# Nanobody mutations against an Actinokineospora anti-sigma factor antagonist

The nanobody covered a largely nonpolar patch of helices and adjoining loops on an anti-sigma factor antagonist from Actinokineospora. All structures here, and all gains, losses and neutral effects, were computational estimates rather than measurements.

Target sequence: MNNEPVTATVERGEGRVVVRVSGEVDMATAPVLAEALDRAFTGGDPARVVVDLTGVSFFASSGLALLAQTSARARDTDTDVVVVVAPGGPTERAITVTSMDRSIRVVHDLAGATSDSA

Starting nanobody: QVQLVESGGGLVQAGDSLRLSCAASGLTSSILVMGWFRQAPGREREFVASIFGDIILAYGTDSVKGRFAISRDNAKNTMYLQMNSLKPEDTAVYYCAAIRFGYPVGSYDYWGQGTQVTVSS

Predicted starting complex, target first:
């Protein structure tokens, strides 16, 4: 298990926001991701929020809680949310086992998330 | 250990409504997600709906969406499935299931005994 701190960056452009996350998402680090997601939704009313989780090496239930809340927020604000995951990684497994991929769009690379909907 | 007990099944006519309940007991703090599944004779078990706390995660098929509503009373650790406009095709054993809290997020490890719903035309 890597001992790197979690990082979450918010990049804005062309009616979309990309939140890029790396590291381990657990109860201690989830507030960093939560704050980044809040900034993504409250700045500029983006048409799309892309959550890039390909850099996530560990994804606990607190991360799943944030995705569930993000999905609900996206519906309430009519915002298109796309989640990018590493194929077969911990994030994709959590989304699949809970069937959350039926309610939130999941892709495997950032290019597909930013090019197809603009 | 968690125990899940379904109730509310029965024999009804097409067009009727039923409300299923799933009561969770034991180490209920270990429950992350609850869901409903169903299995008709000769068919594979089918996902119906799931919920995380009070946030609905998904419905299984378009045919149940709009007719069925999942909900949860977190204080009572009880999940519900309101089934309206029932059709003979909804005849199945309905199972309550739960995903336990853990690292990484696992699969449905807790299952109830099932409750029979039979819809006659």
């Amino acid at each position: 298990m890597n001992n790197e701190p979690v990082t979450a960056t918010v990049e804005r452009g062309e009616g979309r926001v990309v939140v890029r996350v790396s590291g381990e998402v657990d109860m201690a680090t989830a507030p960093v991701l939560a704050e980044a997601l809040d900034r993504a939704f409250t700045g500029g009313d983006p048409a799309r929020v892309v959550v890039d989780l390909t850099g996530v090496s560990f994804f606990a239930s607190s991360g799943l809680a944030l995705l569930a809340q993000t999905s609900a927020r996206a519906r309430d604000t009519d915002t298109d949310v796309v989640v990018v995951v590493a194929p077969g990684g911990p994030t994709e497994r959590a989304i699949t086992v809970t069937s959350m991929d039926r309610s939130i769009r999941v892709v495997h690379d950032l290019a597909g998330a930013t090019s197809d909907s603009a | 250990q968690v125990q899940l007990v379904e109730s509310g099944g029965g024999l009804v006519q097409a067009g009727d409504s039923l409300r299923l309940s799933c009561a969770a007991s034991g180490l209920t703090s270990s429950i992350l997600v609850m869901g409903w599944f169903r299995q008709a004779p000769g068919r594979e078990r089918e996902f119906v709906a799931s919920i995380f706390g009070d946030i609905i995660l998904a419905y299984g098929t378009d045919s149940v969406k709009g007719r069925f509503a999942i909900s949860r009373d977190n204080a009572k650790n009880t999940m519900y499935l309101q089934m309206n406009s029932l059709k003979p095709e909804d005849t199945a054993v309905y199972y309550c299931a739960a995903i336990r809290f853990g690292y990484p997020v696992g699969s449905y490890d807790y299952w109830g005994q099932g409750t029979q719903v039979t819809v006659s035309s």

One side of the patch ran from target Phe58 to Gln69 and met binder Leu32 (CDR1), Phe52 and Ile55 (CDR2), and Tyr103 (CDR3). The other ran from target Arg93 to Ser103 and met binder Phe47 and Gly60 (framework), Ser50, Leu57 and Ala58 (CDR2), and Ile99 and Val105 (CDR3).

Each round mutated the parent sequence, meaning the best nanobody so far, and was judged against it. Only improvements were carried forward.

## Round 1: Pro104Trp

Binder Pro104, in CDR3, had no consistent contact with the target. The model said that tryptophan there weakened the interface. The variant could not be placed reliably, so contacts offered no explanation, though proline's rigid ring may have helped shape the loop.

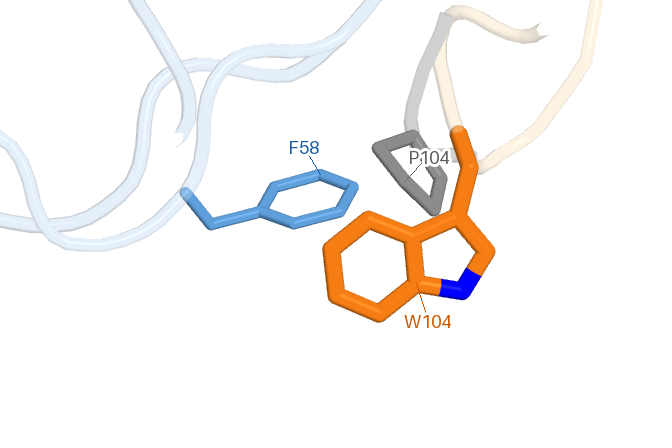
Pro104Trp beside target Phe58, with the old side chain in gray, the new one in orange and target residues in blue. Each close-up shows one of several predicted models, with close polar atoms joined by dashes; the text counts only contacts that most of the models share.

## Round 2: Leu57Val

In CDR2, binder Leu57 lay against target Thr98 and Met100 and made a backbone hydrogen bond to target Ser103. The valine variant was predicted to be a worse binder. Its position was uncertain, but a shorter side chain, branched close to the backbone, plausibly fitted this surface less well.

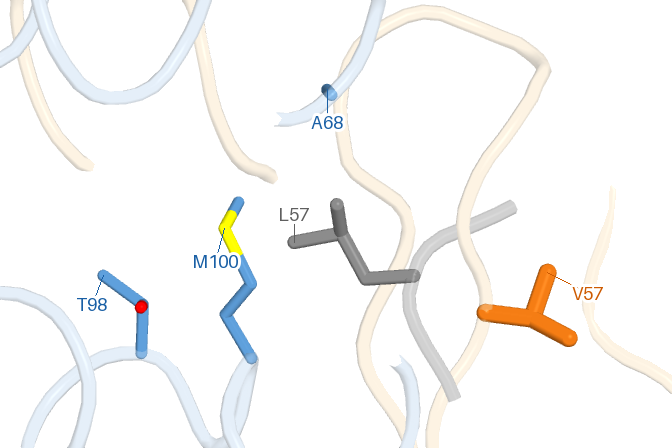
Leu57Val with target Ala68, Thr98 and Met100.

## Round 3: Ala58Asn

Binder Ala58, also in CDR2, rested on target Ser99. With asparagine there, the nanobody was expected to bind far less readily. No dependable complex emerged, perhaps because the amide needed more room than alanine's methyl group had occupied.

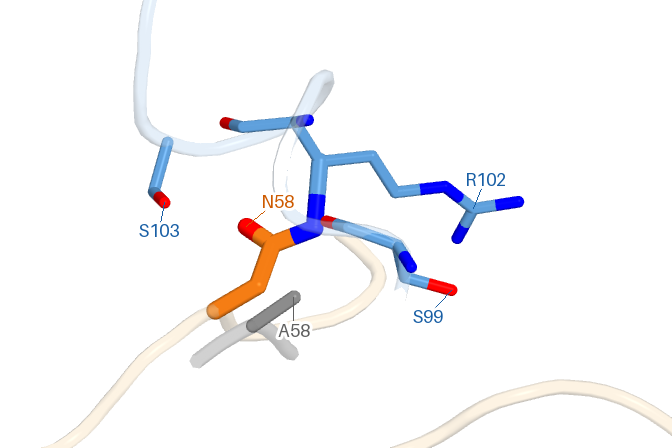
Ala58Asn with target Ser99, Arg102 and Ser103.

## Round 4: Ile31Asn

Binder Ile31, in CDR1, made no lasting contact with the target. According to the model, asparagine strengthened the interface, and Ile31Asn entered the parent sequence.

The asparagine only grazed target Met27. Elsewhere, binder Leu57 reached target Leu64, while binder Ile55 left target Ala68, binder Tyr103 left target Phe58, and binder Gly60 lost its backbone hydrogen bond to target Arg102. These shifts did not clearly explain the gain; a polar residue may simply have suited the rim of the interface.

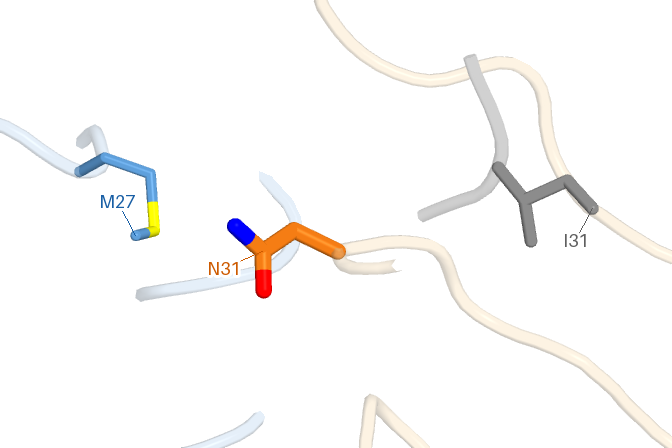
Ile31Asn near target Met27, with the old binder laid onto the new pose.

## Round 5: Ala58Gly

In the new parent sequence, binder Ala58 touched target Ser99 and Met100. Glycine was predicted to be a roughly neutral change, and alanine stayed. The glycine kept no regular contact with the target, suggesting that the methyl group's packing had contributed little.

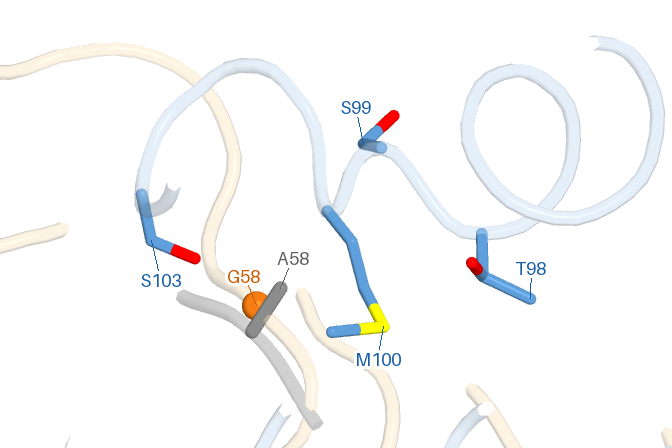
Ala58Gly with target Thr98, Ser99, Met100 and Ser103.

## Round 6: Ile55His and Ala58Leu

Both mutations fell in CDR2, where binder Ile55 met target Ala65 and Gln69, and binder Ala58 met target Ser99 and Met100. The double mutant was expected to bind much less readily, and it found no settled position. Crowding by leucine would have matched the asparagine result at position 58, but the histidine's share could not be separated.

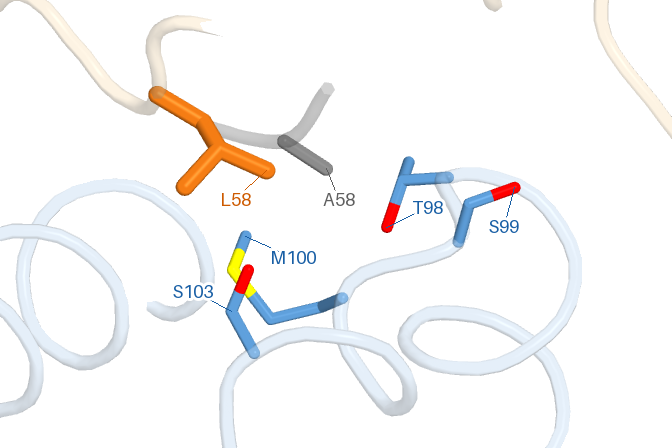
Ala58Leu with target Thr98, Ser99, Met100 and Ser103.

## Round 7: Pro104Lys

Binder Pro104 by now leaned on target Phe58. The model indicated that lysine weakened the interface. The new side chain only brushed that aromatic ring. A flexible, charged residue probably replaced neither proline's compact nonpolar surface nor its restraint on the CDR3 backbone.

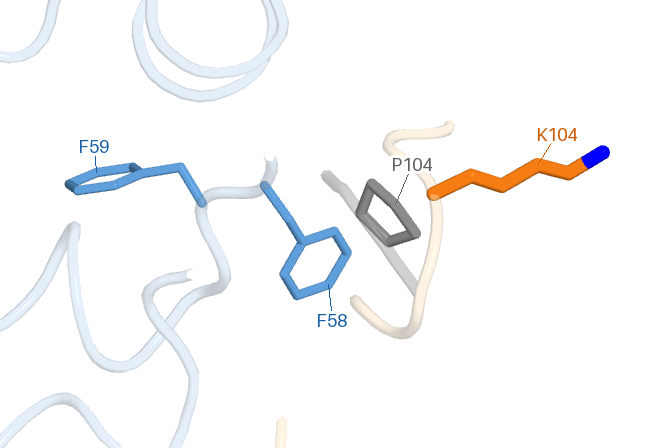
Pro104Lys with target Phe58 and Phe59.

## Round 8: Thr28Ile and Val105Ser

Binder Thr28, in CDR1, had no stable target contact, whereas binder Val105, in CDR3, sat among target Ala60, Leu64, Ala94 and Val97. The prediction for the pair was a worse binder. Neither new residue engaged the target consistently. Trading valine's hydrophobic packing for a small hydroxyl was the likelier cause, although neither mutation was tried alone.

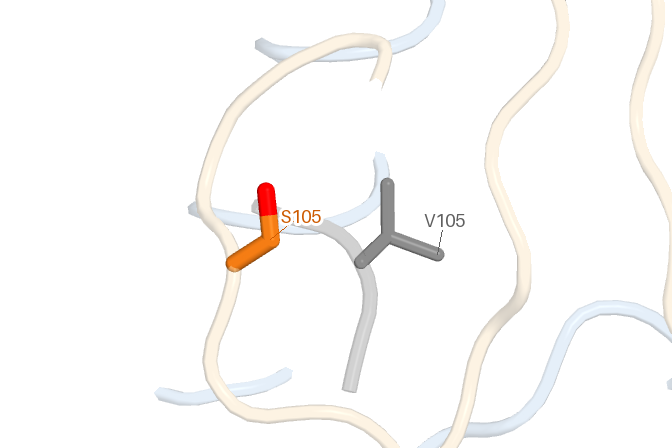
Val105Ser, with the old binder laid onto the new pose and no target residue near enough to draw.

## Round 9: Ala58Met

Methionine replaced binder Ala58, which lay against target Ser99 and Met100. The nanobody was now predicted to bind far less readily, and its placement was unreliable. Since polar asparagine and nonpolar methionine both fared badly while glycine was tolerated, size seemed to be the constraint.

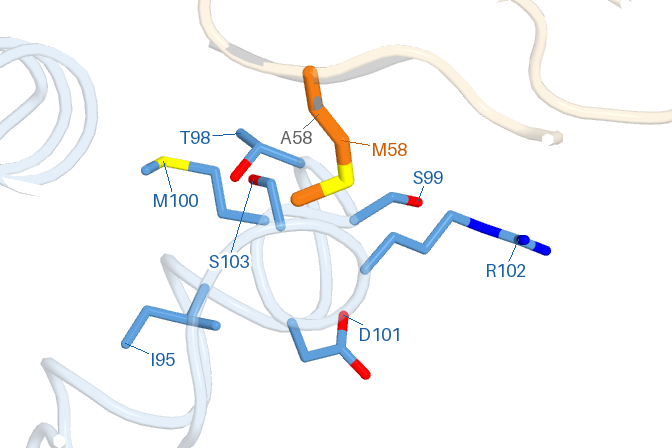
Ala58Met laid onto the earlier design's pose, with target Ile95 and Thr98 through Ser103.

## Round 10: Ser50Gln and Val105Tyr

Binder Ser50, in CDR2, hydrogen-bonded to the backbone of target Thr98, and binder Val105 contacted target Ala60, Leu64, Ala94 and Val97. In the model, the two mutations greatly weakened the interface. No trustworthy arrangement was found. Both enlarged a residue already in contact, so either could have held the surfaces apart.

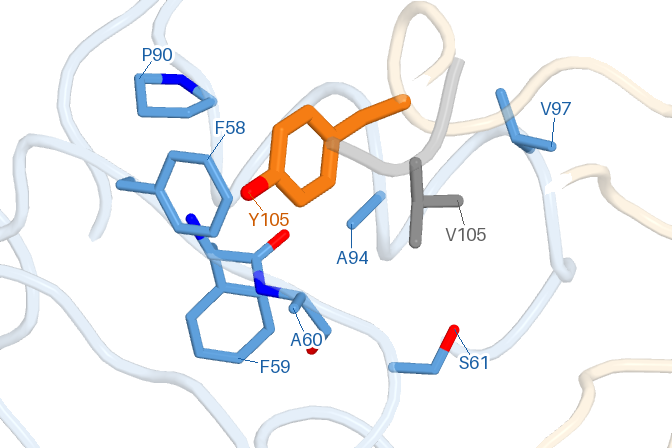
Val105Tyr laid onto the earlier design's pose, with target Phe58 through Ser61, Pro90, Ala94 and Val97.

## Round 11: Val33Asn and Phe52Asp

Binder Val33, in CDR1, lightly touched target Ser61, Leu64 and Thr98, while binder Phe52, in CDR2, covered target Ser61, Ser62 and Ala65. The computed verdict was a much worse binder, with no well-defined complex. Burying an amide and a charge against this uncharged helix was probably costly, though their separate effects were unknown.

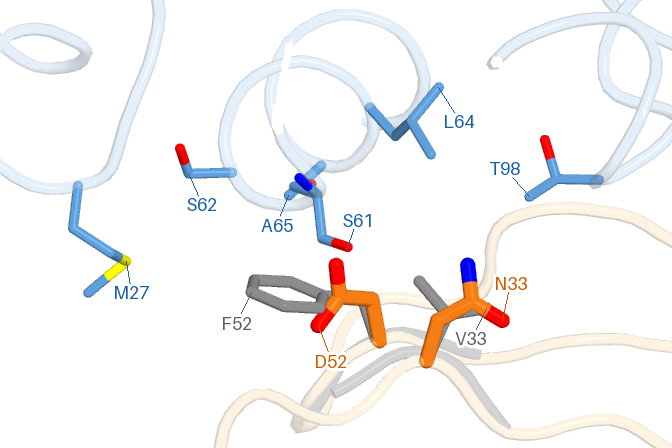
Phe52Asp and Val33Asn laid onto the earlier design's pose, with target Met27, Ser61, Ser62, Leu64, Ala65 and Thr98.

## Round 12: Ser50Asp

Aspartate replaced binder Ser50, the hydrogen-bond partner of the target Thr98 backbone. The variant was expected to bind far less readily and could not be positioned with confidence. A carboxylate cannot donate a hydrogen bond as a hydroxyl can, and it is costly to strip of water; either property might have explained the loss.

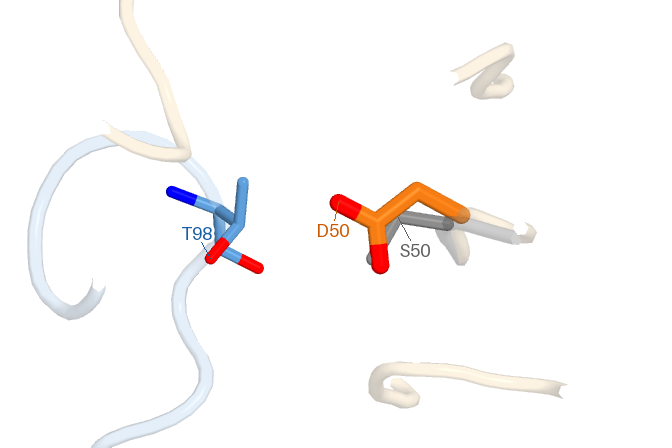
Ser50Asp laid onto the earlier design's pose, with target Thr98.

## Round 13: Phe52Ile

The ring of binder Phe52 lay across target Ser61, Ser62 and Ala65. The model said that isoleucine strengthened the interface, so Phe52Ile joined Ile31Asn in the parent sequence.

Isoleucine kept target Ser61 and Ala65 and exchanged Ser62 for Leu64. Backbone hydrogen bonds formed between binder Asn31 and target Ser61 and between binder Gly60 and target Arg102, while binder Leu57 lost target Leu64. A smaller hydrophobic side chain may have let the helix seat better.

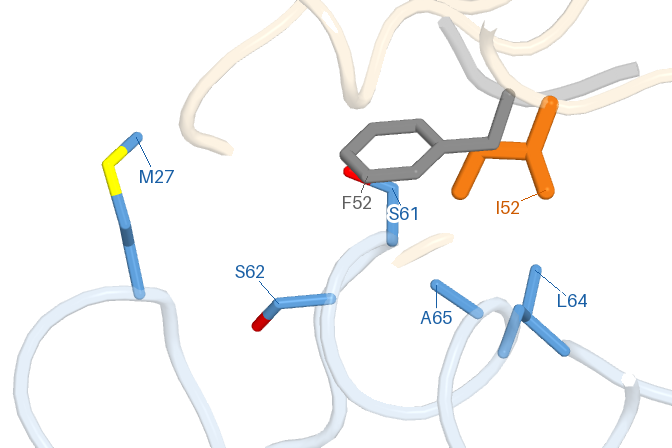
Phe52Ile with target Met27, Ser61, Ser62, Leu64 and Ala65.

## Round 14: Ile52Val and Val105Ile

Binder Ile52 touched target Ser61, Leu64 and Ala65. Binder Val105 met target Ala60, Ser61, Leu64 and Ala94 and shared a main-chain hydrogen bond with target Phe59. The pair was predicted to make a better binder, and both mutations were kept.

Binder Val52 retained target Ser61 and Ala65, while binder Ile105 rested on target Ala60, Ala94 and Val97 without the hydrogen bond. Binder Leu57 regained target Leu64, and binder Phe101 lost target Met27. Redistributing nonpolar bulk perhaps improved the fit, but neither mutation could be credited alone.

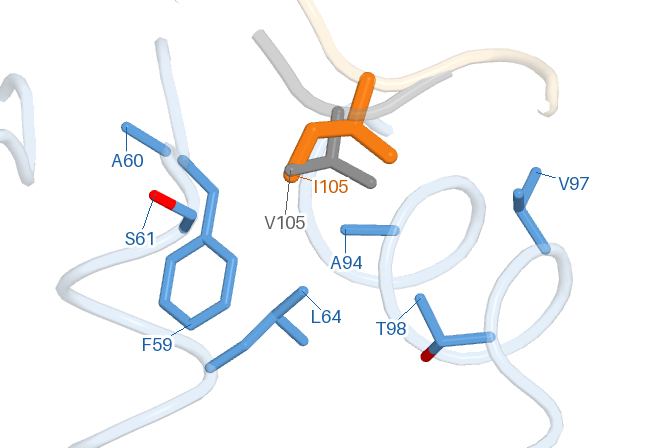
Val105Ile with target Phe59, Ala60, Ser61, Leu64, Ala94, Val97 and Thr98.

## Round 15: Val33Tyr

Binder Val33 now sat against target Ser61. With tyrosine there, the nanobody was expected to bind much less readily. The ring reached target Leu64 and Thr98, and binder Gly106 gained a backbone hydrogen bond to target Arg93, but binder Asn31 lost its bond to target Ser61. Despite the new contacts, the extra bulk may have displaced CDR1.

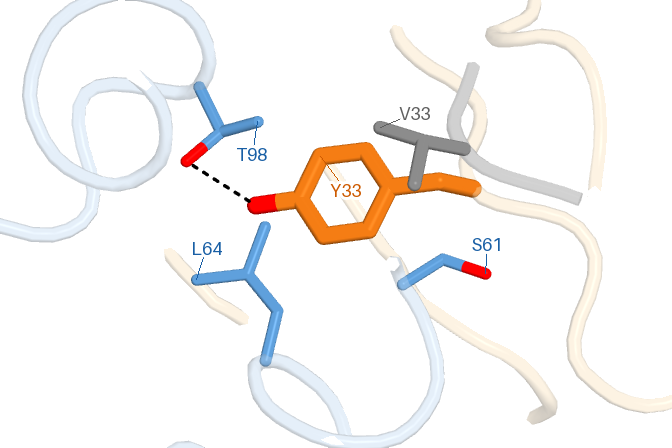
Val33Tyr with target Ser61, Leu64 and Thr98.

## Round 16: Leu57His

Binder Leu57 nestled among target Leu64, Thr98 and Met100, with a backbone hydrogen bond to target Ser103. The model indicated that histidine weakened the interface. The bond survived, but the side-chain packing disappeared, suggesting that the polar ring suited this nonpolar site poorly. New contacts from binder Asn31, Val33 and Val52 to target Ala65, Thr98 and Leu64, respectively, did not compensate, and binder Asn31 lost its bond to target Ser61.

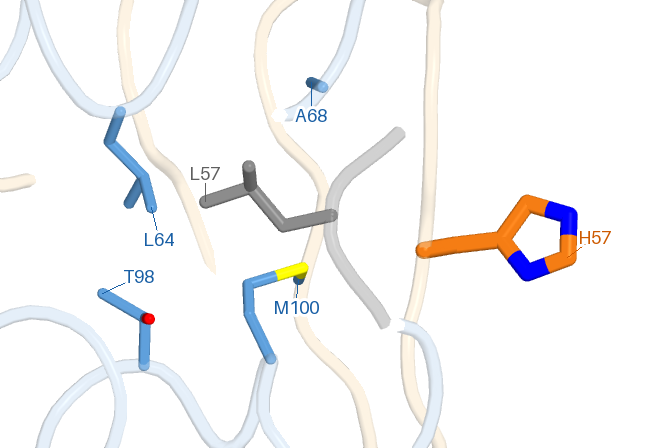
Leu57His with target Leu64, Ala68, Thr98 and Met100.

## The resulting design

The best design came from round 14 and carried Ile31Asn, Phe52Val and Val105Ile relative to the start. It was predicted to be a far better binder than the starting nanobody, with a confidently modelled interface.

Final nanobody: QVQLVESGGGLVQAGDSLRLSCAASGLTSSNLVMGWFRQAPGREREFVASIVGDIILAYGTDSVKGRFAISRDNAKNTMYLQMNSLKPEDTAVYYCAAIRFGYPIGSYDYWGQGTQVTVSS

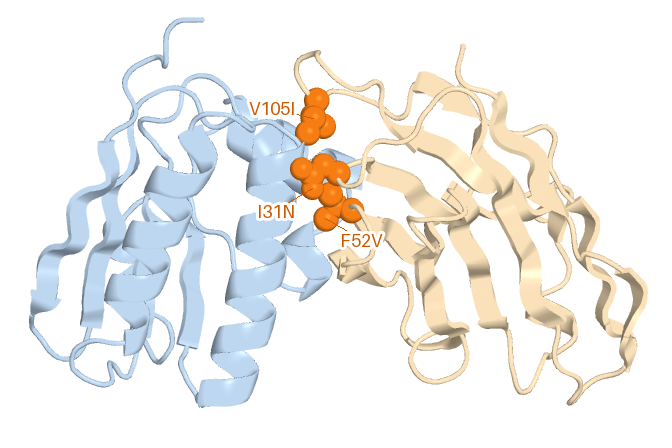
The whole final complex, with the target in pale blue, the binder in pale orange and the side chains that differ from the start as orange spheres.

## What this target wanted from a binder

The predictions favored medium-sized aliphatic side chains at the main contacts: binder Leu57 on target Leu64, Thr98 and Met100, binder Val52 on target Ser61 and Ala65, and binder Ile105 on target Ala60, Ala94 and Val97. Around these, they favored keeping binder Val33 by target Ser61 and binder Pro104 by target Phe58. The polar anchors were hydrogen bonds involving backbone atoms, linking binder Asn31, Ser50 and Leu57 to target Ser61, Thr98 and Ser103, respectively.

The predictions disfavored every residue tried that was larger than alanine at binder position 58, along with aspartate at 50, tyrosine at 33, valine or histidine at 57, and tryptophan or lysine at 104. Evidence against aspartate at 52, glutamine at 50, and serine or tyrosine at 105 came only from paired mutations. Overall, they favored compact nonpolar residues in the center of the interface, with no added charge or bulky rings.